# Swapping side chains in an antibody Fv against a fucose-specific lectin

The target is a fucose-specific lectin from leotiomyceta: MGWNQWALFRFSNKTYDDTLKLVFPNKGDHWGWPFADTQDSGTRNRITYDEIQDKEIGPQTSYAYGQTGKQNEWAGMEGTVDIWTKAAAGISGQKIARVYYSCPWSGKNQFTITDIASGWNVTHWGADYDGDALGSITIEEVGIRL

The starting Fv, numbered sequentially along each chain: VH: QVQLVQSGAEVKKPGSSVKVSCKASGGSIDDLAISWVRQAPGQGLEWMGWIASAKGKTNYAQKFQGRVIITADESSNTAYMELNSLKSEDTAVYYCAKIHTYRFSKDSDSFAASLDIWGQGTMVTVSS VL: DIVLTQTPLSLPVSLGDQASISCRSSQSLDDEDGNANLHWYLQKPGQSPKLLIYKVSNRASGVPDRFSGSGSGTDFTLKISRVEAEDLGVYFCSQTDPDHTITFGAGTKLELK

Predicted starting complex, target first:
């Protein structure tokens, strides 16, 4: 019998013209290990934060990664990832949201989206706040222009 | 800071049950994991089990499996340990204690867990 | 199940003495990074146990620096450089394991000779 604290995050860029990217504001404050887009949190799918950092998500595409605590360990997983627009010639990138997640060994799970930039809508669904795992979560990014 | 305050001493007859309470303050029971440990007179410490109620999970020492029930009640912020089919050798002080997990190192997947805060203990005496 | 064996079971001292308490585990407590989930508790007469040392060598908040812990693998040691009256009581080593179980040594009573 194992206790597993994990989440799978799918970032769905629903814009037609914007490229988005993921940025870890404090790489050293993440807890747990990241894994590739899969429903299997097993160690064979482990990736690094550097493989996720600055990952580009083109218009009408998605990107996913998971994060997990070690099976049969006294701690869960926790992290923060920011969503940015990609810089272009003459236009700086902009942070459009901050995503915080926590799936502790004991206590309730947390998932919040903050710092949503003007002209953007960033929504989510699928978080399990009461489960052993946080679960599979979809995050949708929509520009509110026109 | 979290504090744990336990119910008062009890005298029980063999074959009966006892339910000891452990009220938390300075934090929500839903954010805690509570362990139960007993100590017979003049003897050492013996782990009985723990509860992490927000995750819906418990773990019991094999010696007590089937005789001990550990529960928690969010509305009263209290954990409970019930021990059934009492025998004279169950005479002991029963402690609740908070499990604390430690982030050991950013370069390590290792974690520690210790009992950092203890209740005052509850004496349970089993005699005919 | 992991068995922790403490020696000695009773340790008579004079105030100001150095004291050394051993805890031996039936199997290695080292994790893959060389860390061990071994802890020390002090129970003074008439009191609840209190955390003294966690993860082999880290002093809990408020614990004086005359207490030190060391060891790895199966052999662990708690040392008190200069015993004071408030140090008297029973010392327990303890381990927590990946299966989320907890075990204790039998205890070492530190007492005046």
């Amino acid at each position: 019998m194992g206790w597993n604290q994990w989440a799978l995050f799918r970032f769905s860029n629903k814009t037609y013209d914007d490229t988005l990217k993921l940025v870890f504001p404090n790489k050293g404050d993440h807890w747990g290990w990241p894994f590739a887009d899969t429903q299997d949190s097993g160690t064979r799918n482990r990736i690094t934060y550097d493989e996720i950092q600055d990952k580009e998500i083109g218009p009408q595409t998605s990107y996913a990664y998971g994060q997990t605590g070690k099976q049969n360990e006294w701690a869960g997983m926790e992290g923060t990832v920011d969503i940015w627009t990609k810089a272009a010639a003459g236009i700086s990138g902009q942070k459009i949201a901050r995503v915080y997640y926590s799936c502790p060994w004991s206590g309730k799970n947390q998932f919040t989206i903050t710092d949503i930039a003007s002209g953007w809508n960033v929504t989510h669904w699928g978080a399990d706040y009461d489960g052993d795992a946080l679960g599979s979560i979809t995050i949708e990014e929509v520009g509110i222009r026109l | 800071q979290v504090q744990l305050v336990q119910s008062g001493a009890e005298v029980k007859k063999p074959g009966s049950s006892v339910k000891v309470s452990c009220k938390a303050s300075g934090g929500s029971i839903d954010d805690l994991a509570i362990s139960w440990v007993r100590q017979a007179p003049g003897q050492g410490l013996e782990w009985m089990g723990w509860i992490a109620s927000a995750k819906g999970k418990t773990n019991y020492a094999q010696k007590f499996q089937g005789r001990v029930i550990i529960t928690a009640d969010e509305s009263s912020n209290t954990a409970y340990m019930e021990l059934n089919s009492l025998k004279s050798e169950d005479t002991a002080v029963y402690y609740c204690a908070k499990i604390h997990t430690y982030r050991f190192s950013k370069d390590s997947d290792s974690f520690a867990a210790s009992l950092d805060i203890w209740g005052q203990g509850t004496m349970v005496t089993v005699s005919s | 199940d992991i068995v922790l064996t403490q020696t000695p079971l009773s340790l008579p001292v004079s105030l100001g003495d150095q004291a050394s308490i051993s805890c031996r585990s039936s199997q290695s407590l080292d994790d893959e990074d060389g860390n061990a989930n071994l802890h020390w508790y002090l129970q003074k007469p008439g009191q609840s146990p209190k955390l003294l040392i966690y993860k082999v060598s880290n002093r809990a908040s408020g614990v004086p620096d005359r207490f030190s812990g060391s060891g790895s693998g199966t052999d662990f040691t708690l040392k008190i450089s200069r015993v004071e009256a408030e140090d008297l009581g029973v010392y327990f080593c303890s381990q927590t394991d990946p299966d989320h179980t907890i075990t204790f040594g039998a205890g070492t009573k530190l007492e005046l000779k």

Every structure and binding effect described here is predicted by computation, not measured.

## 1. VH D31E

VH D31E leaves predicted binding unchanged. In CDR-H1, the aspartate only grazes target S106, G107 and K108, and the glutamate still grazes S106 and G107. The longer side chain keeps the charge and finds no firm partner, so the starting design remains the incumbent.

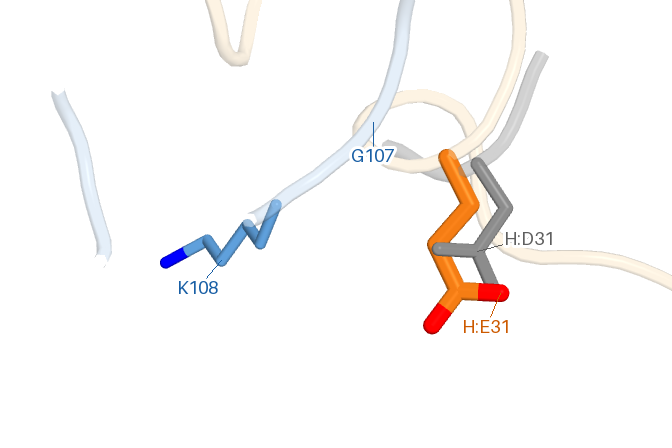
VH D31E beside target G107 and K108, with the old side chain gray, the new one orange and target residues blue. In every panel, a dashed line is a polar contact in that particular model; the text counts only contacts that most of the models share.

## 2. VH L32I, A52K, S110K and A112S

Together, VH L32I, A52K, S110K and A112S are predicted to be neutral. VH A52 rests against target S106, while the lysine also hydrogen-bonds to the backbone of target W105 and forms a salt bridge with D132. VH K110 pairs with target E73 but approaches the like-charged K70. The other swaps remain peripheral.

Meanwhile, VH K55 loses its packing against target W105 and S106. Gains and losses may cancel, and the incumbent stays.

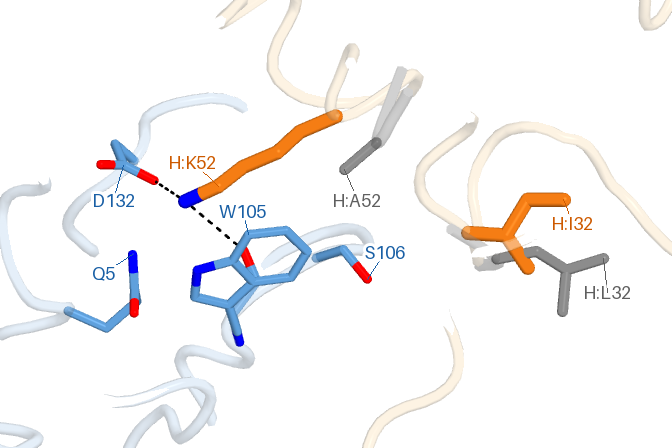
VH A52K and L32I with target Q5, W105, S106 and D132.

## 3. VH R103L

Predicted binding is essentially unchanged by VH R103L. Arginine and leucine both merely brush target W31, which suggests that this CDR-H3 position contributes little in the current pose. The swap is not kept.

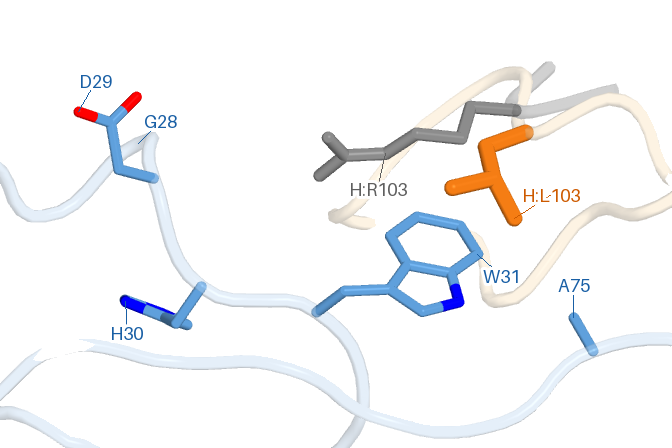
VH R103L with target G28, D29, H30, W31 and A75.

## 4. VH Y102R

With VH Y102R, predicted affinity rises. The tyrosine has no lasting contact with the target, whereas the arginine lies against target W31. Its long, positively charged side chain is a plausible partner for the electron-rich indole ring.

The pose also shifts, bringing VH T101 against target W105 and taking VH D109 off target W33, so the gain may extend beyond the new contact. This mutant becomes the incumbent.

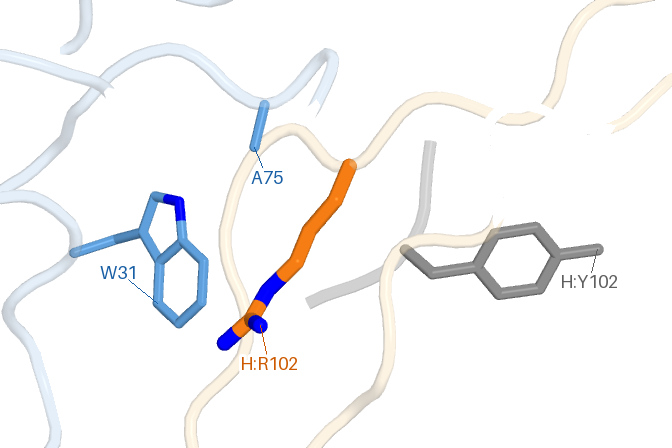
VH Y102R near target W31 and A75, with the old binder laid onto the new pose.

## 5. VH K57I, H100N and F104N with VL D97K

Combining VH K57I, H100N and F104N with VL D97K makes predicted binding far weaker. In CDR-H2, VH K57 hydrogen-bonds to the backbone of target W105 and forms a salt bridge with D132. Isoleucine still touches W105 but can make neither polar interaction.

VH F104 sits against target D29, H30 and E78, contacts that the smaller asparagine loses. VH position 100 stays clear of the target, and VL position 97 stays marginal. The losses at VH 57 and 104 are the likeliest causes, though neither is tested alone. The incumbent stands.

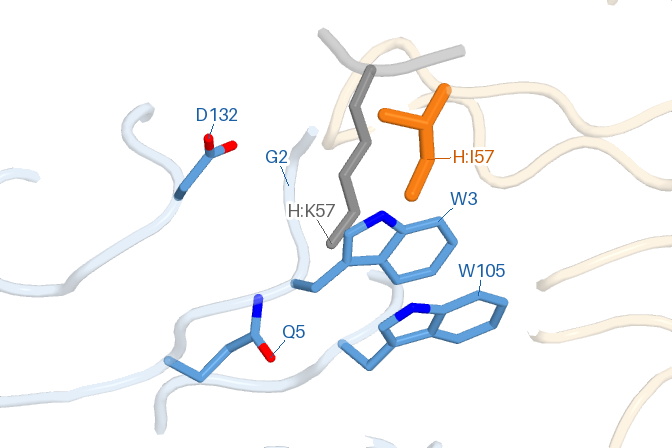
VH K57I with target G2, W3, Q5, W105 and D132.

## 6. VH N59V and R103M

The mutant carrying VH N59V and R103M comes out behind in the prediction. In the shifted pose, VH R103 forms a salt bridge with target E78, while uncharged methionine only skims E78 and S102. VH position 59 has no steady contact either way, but nearby VH K57 loses its hydrogen bond to the backbone of target W105. Either loss could contribute, and both swaps are dropped.

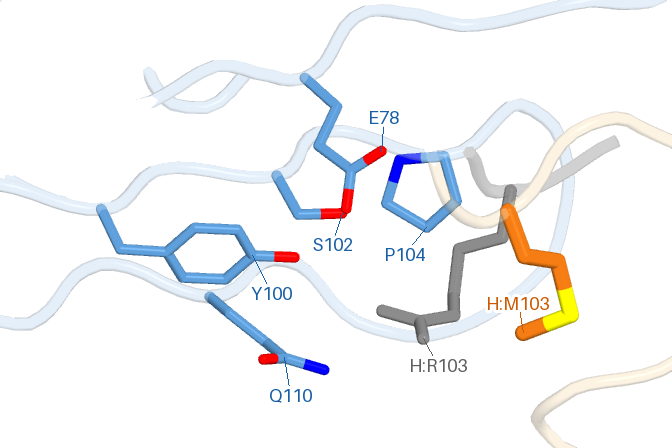
VH R103M with target E78, Y100, S102, P104 and Q110.

## 7. VH S110G and A113G with VL A60F and D97S

Predicted binding is improved when VH S110G and A113G are combined with VL A60F and D97S. The swapped residues' own contacts do not explain why: VH 110 and VL 60 stay off the target, VL 97 still grazes target N72, and VH 113 loses most of its contact with target W74.

Elsewhere, VH S105 gains hydrogen bonds to target D29 and E78, and VH R103 settles against target P104. The glycines may let CDR-H3 adopt a better-fitting shape, but no single swap can be credited. All four enter the new incumbent.

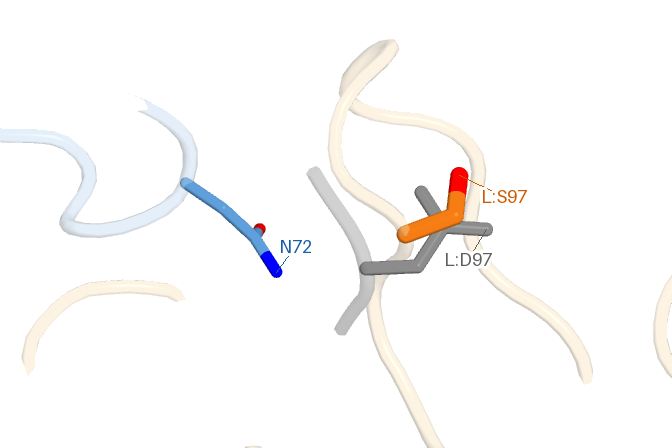
VL D97S beside target N72.

## 8. VH S114T

VH S114T is predicted to be neutral. Neither residue holds a contact with the target, so the added methyl group apparently has nothing to engage. The incumbent keeps its serine.

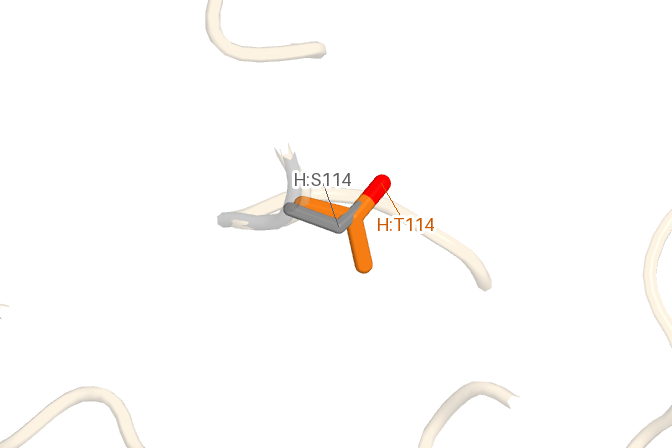
VH S114T, with no target residue close enough to be drawn.

## 9. VH R103P

VH R103P has no appreciable effect on predicted affinity. The arginine now touches target P104 and hydrogen-bonds to the backbone of target S106, whereas proline nestles against target W31 and A75. Its neighbor VH R102 loses its contact with W31 and its backbone hydrogen bond to target W74.

The loop seems to trade one set of contacts for another. As with leucine earlier, arginine proves replaceable in the prediction, although the incumbent retains it.

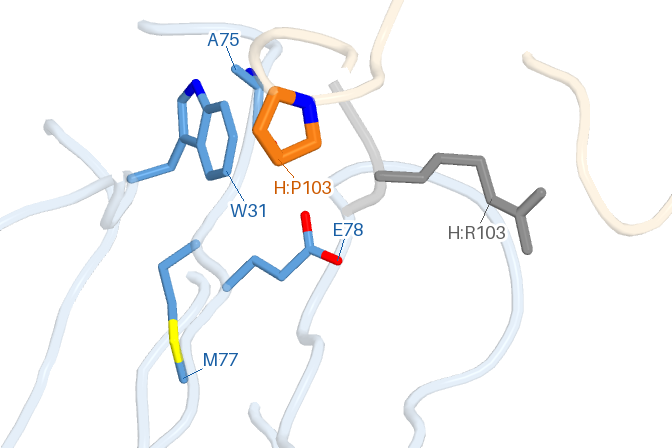
VH R103P near target W31, A75, M77 and E78, with the old binder laid onto the new pose.

## 10. VH D31K

Predicted affinity falls with VH D31K. Both residues hydrogen-bond to target S106 through their backbone, so that contact does not explain the drop. Since glutamate was tolerated, charge may matter: lysine could be unwelcome near the loop carrying target K108. VH S105 also loses a hydrogen bond to target E78. The incumbent is unchanged.

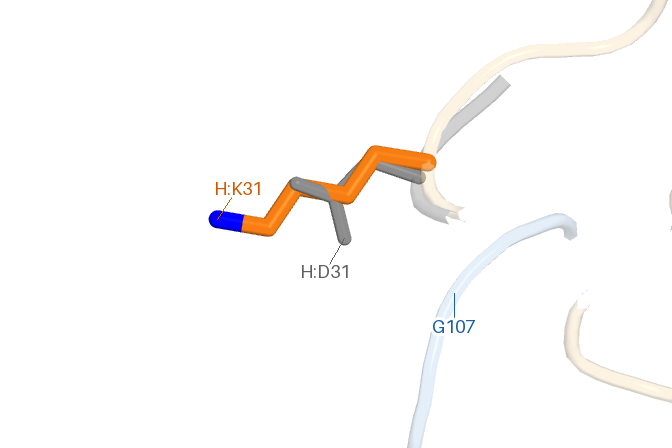
VH D31K beside target G107.

## 11. VH N59M

The VH N59M mutant comes out level with the incumbent in the prediction and is not adopted. Neither side chain engages the target steadily. Hydrogen bonds disappear between VH S105 and target E78, and between VL T96 and target N72, without evident cost. The loss at E78 is therefore unlikely to explain the previous mutant by itself.

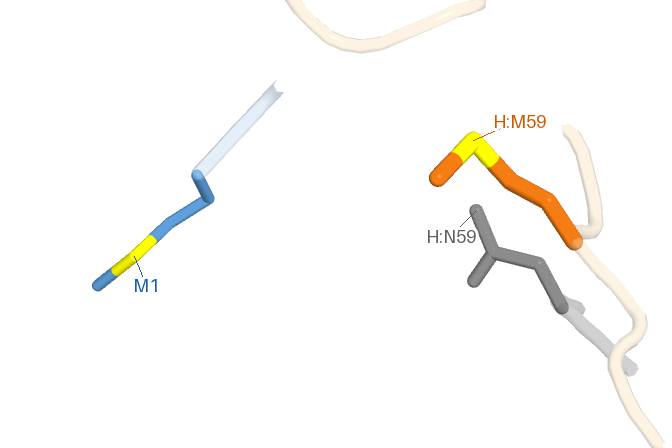
VH N59M with target M1.

## 12. VH L32F with VL T96I, S97W and P98A

VH L32F together with VL T96I, S97W and P98A is predicted to be deleterious. In CDR-L3, the threonine hydrogen-bonds to target N72 and W74. Isoleucine stays against W74 and bonds to it through the backbone, but has no hydroxyl. VL W97 spreads across target Q71, N72 and E73, while VL A98 gives up the proline's contact with Q71.

VH position 32 remains marginal, although VH D31 and T101 lose their hydrogen bonds to target S106. Added hydrophobic bulk may be a poor exchange for polar contacts along these loops. None of the swaps is kept.

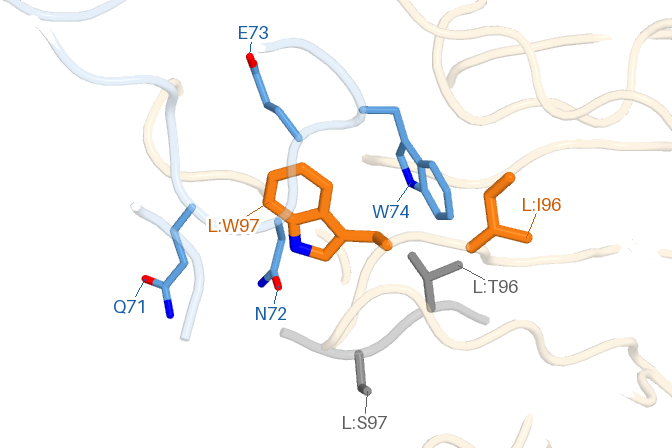
VL T96I and S97W with target Q71, N72, E73 and W74.

## 13. VH D31S and R102L

Predicted binding is reduced by the pair VH D31S and R102L. The serine preserves the backbone hydrogen bond to target S106. The leucine keeps the arginine's backbone bonds to target W74 and G76 and still touches A75, but no longer lies against W31. VH S105 also loses its hydrogen bonds to target D29 and E78.

This fits a role for arginine against target W31, though removing the charge at VH 31 may contribute too. The incumbent holds.

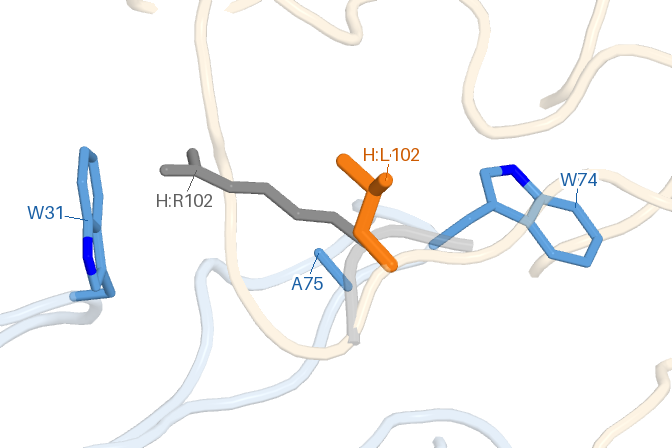
VH R102L with target W31, W74 and A75.

## 14. VH K106S with VL P98K

The mutant with VH K106S and VL P98K comes out ahead in the prediction. VH position 106 has no steady contact before or after. VL P98 leans on target Q71, whereas the lysine only brushes N72, so direct contacts offer little explanation.

CDR-L3 does rearrange its bonds: VL T96 switches from target N72 to W74, and the backbone of VL D99 bonds to N72. Removing the rigid proline may permit this, although the swaps are not tested separately. Both join the incumbent.

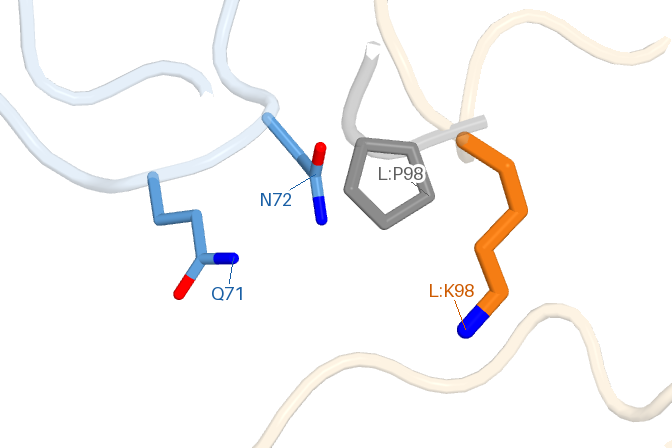
VL P98K with target Q71 and N72.

## 15. VH D107A and G113A

With VH D107A and G113A, predicted binding is weaker. VH position 107 stays clear of the target, and alanine at VH 113 restores packing against target W74. However, VH R102 loses its backbone hydrogen bond to W74, and VH S105 leaves target D29. Glycine may suit the loop's shape better, but the aspartate could matter too. Neither swap is carried forward.

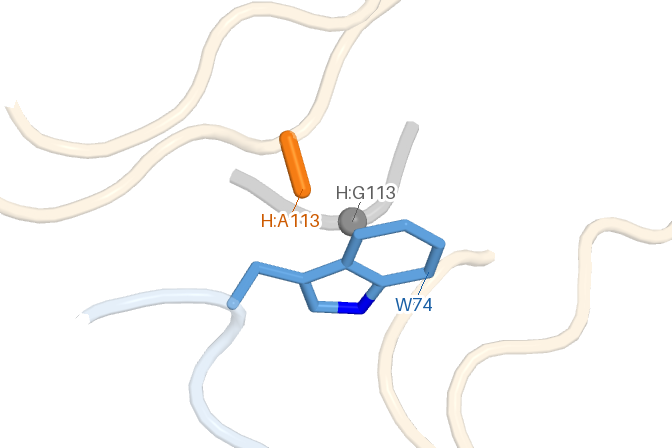
VH G113A beside target W74.

## What the predictions favor

The best design is mutant 14, which carries VH Y102R, K106S, S110G and A113G with VL A60F, D97S and P98K. Its predicted binding is far stronger than that of the starting Fv, with moderate confidence in the modelled interface.

Its sequence is: VH: QVQLVQSGAEVKKPGSSVKVSCKASGGSIDDLAISWVRQAPGQGLEWMGWIASAKGKTNYAQKFQGRVIITADESSNTAYMELNSLKSEDTAVYYCAKIHTRRFSSDSDGFAGSLDIWGQGTMVTVSS VL: DIVLTQTPLSLPVSLGDQASISCRSSQSLDDEDGNANLHWYLQKPGQSPKLLIYKVSNRFSGVPDRFSGSGSGTDFTLKISRVEAEDLGVYFCSQTSKDHTITFGAGTKLELK

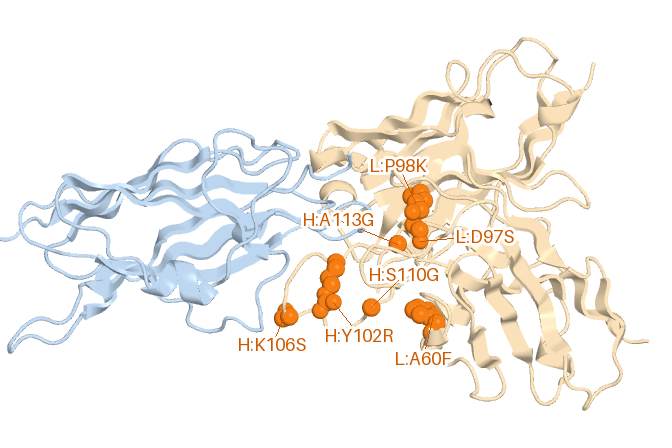
The final complex, with the target pale blue, the binder pale orange and side chains that differ from the start shown as orange spheres.

The predictions favor a binder that surrounds the target's loop tryptophans, W74 and W105. Aromatic and aliphatic groups do much of this, with VH W50, VH T101 and VL H100 touching both, and VH I99 against W74. Target W31 appears to prefer arginine at VH 102, the only swap that improves predicted binding when tested alone.

Polar contacts frame this core. Lysines at VH 55 and 57 bond to the backbone around target W105 and engage D132, while VL D31 and D33 pair with target K70. Aromatic VH F104 and the small, polar VH S105 meet target E78. An acidic residue looks preferable at VH 31, whereas VH 103 tolerates varied side chains.

More tentatively, the predictions favor flexibility, with glycine at VH 110 and 113 and no proline at VL 98. They argue against lysine at VH 31, against stripping the contacts of VH K57 and F104 together, and against loading CDR-L3 with hydrophobic bulk. A new contact appears most useful when the neighboring ones survive it.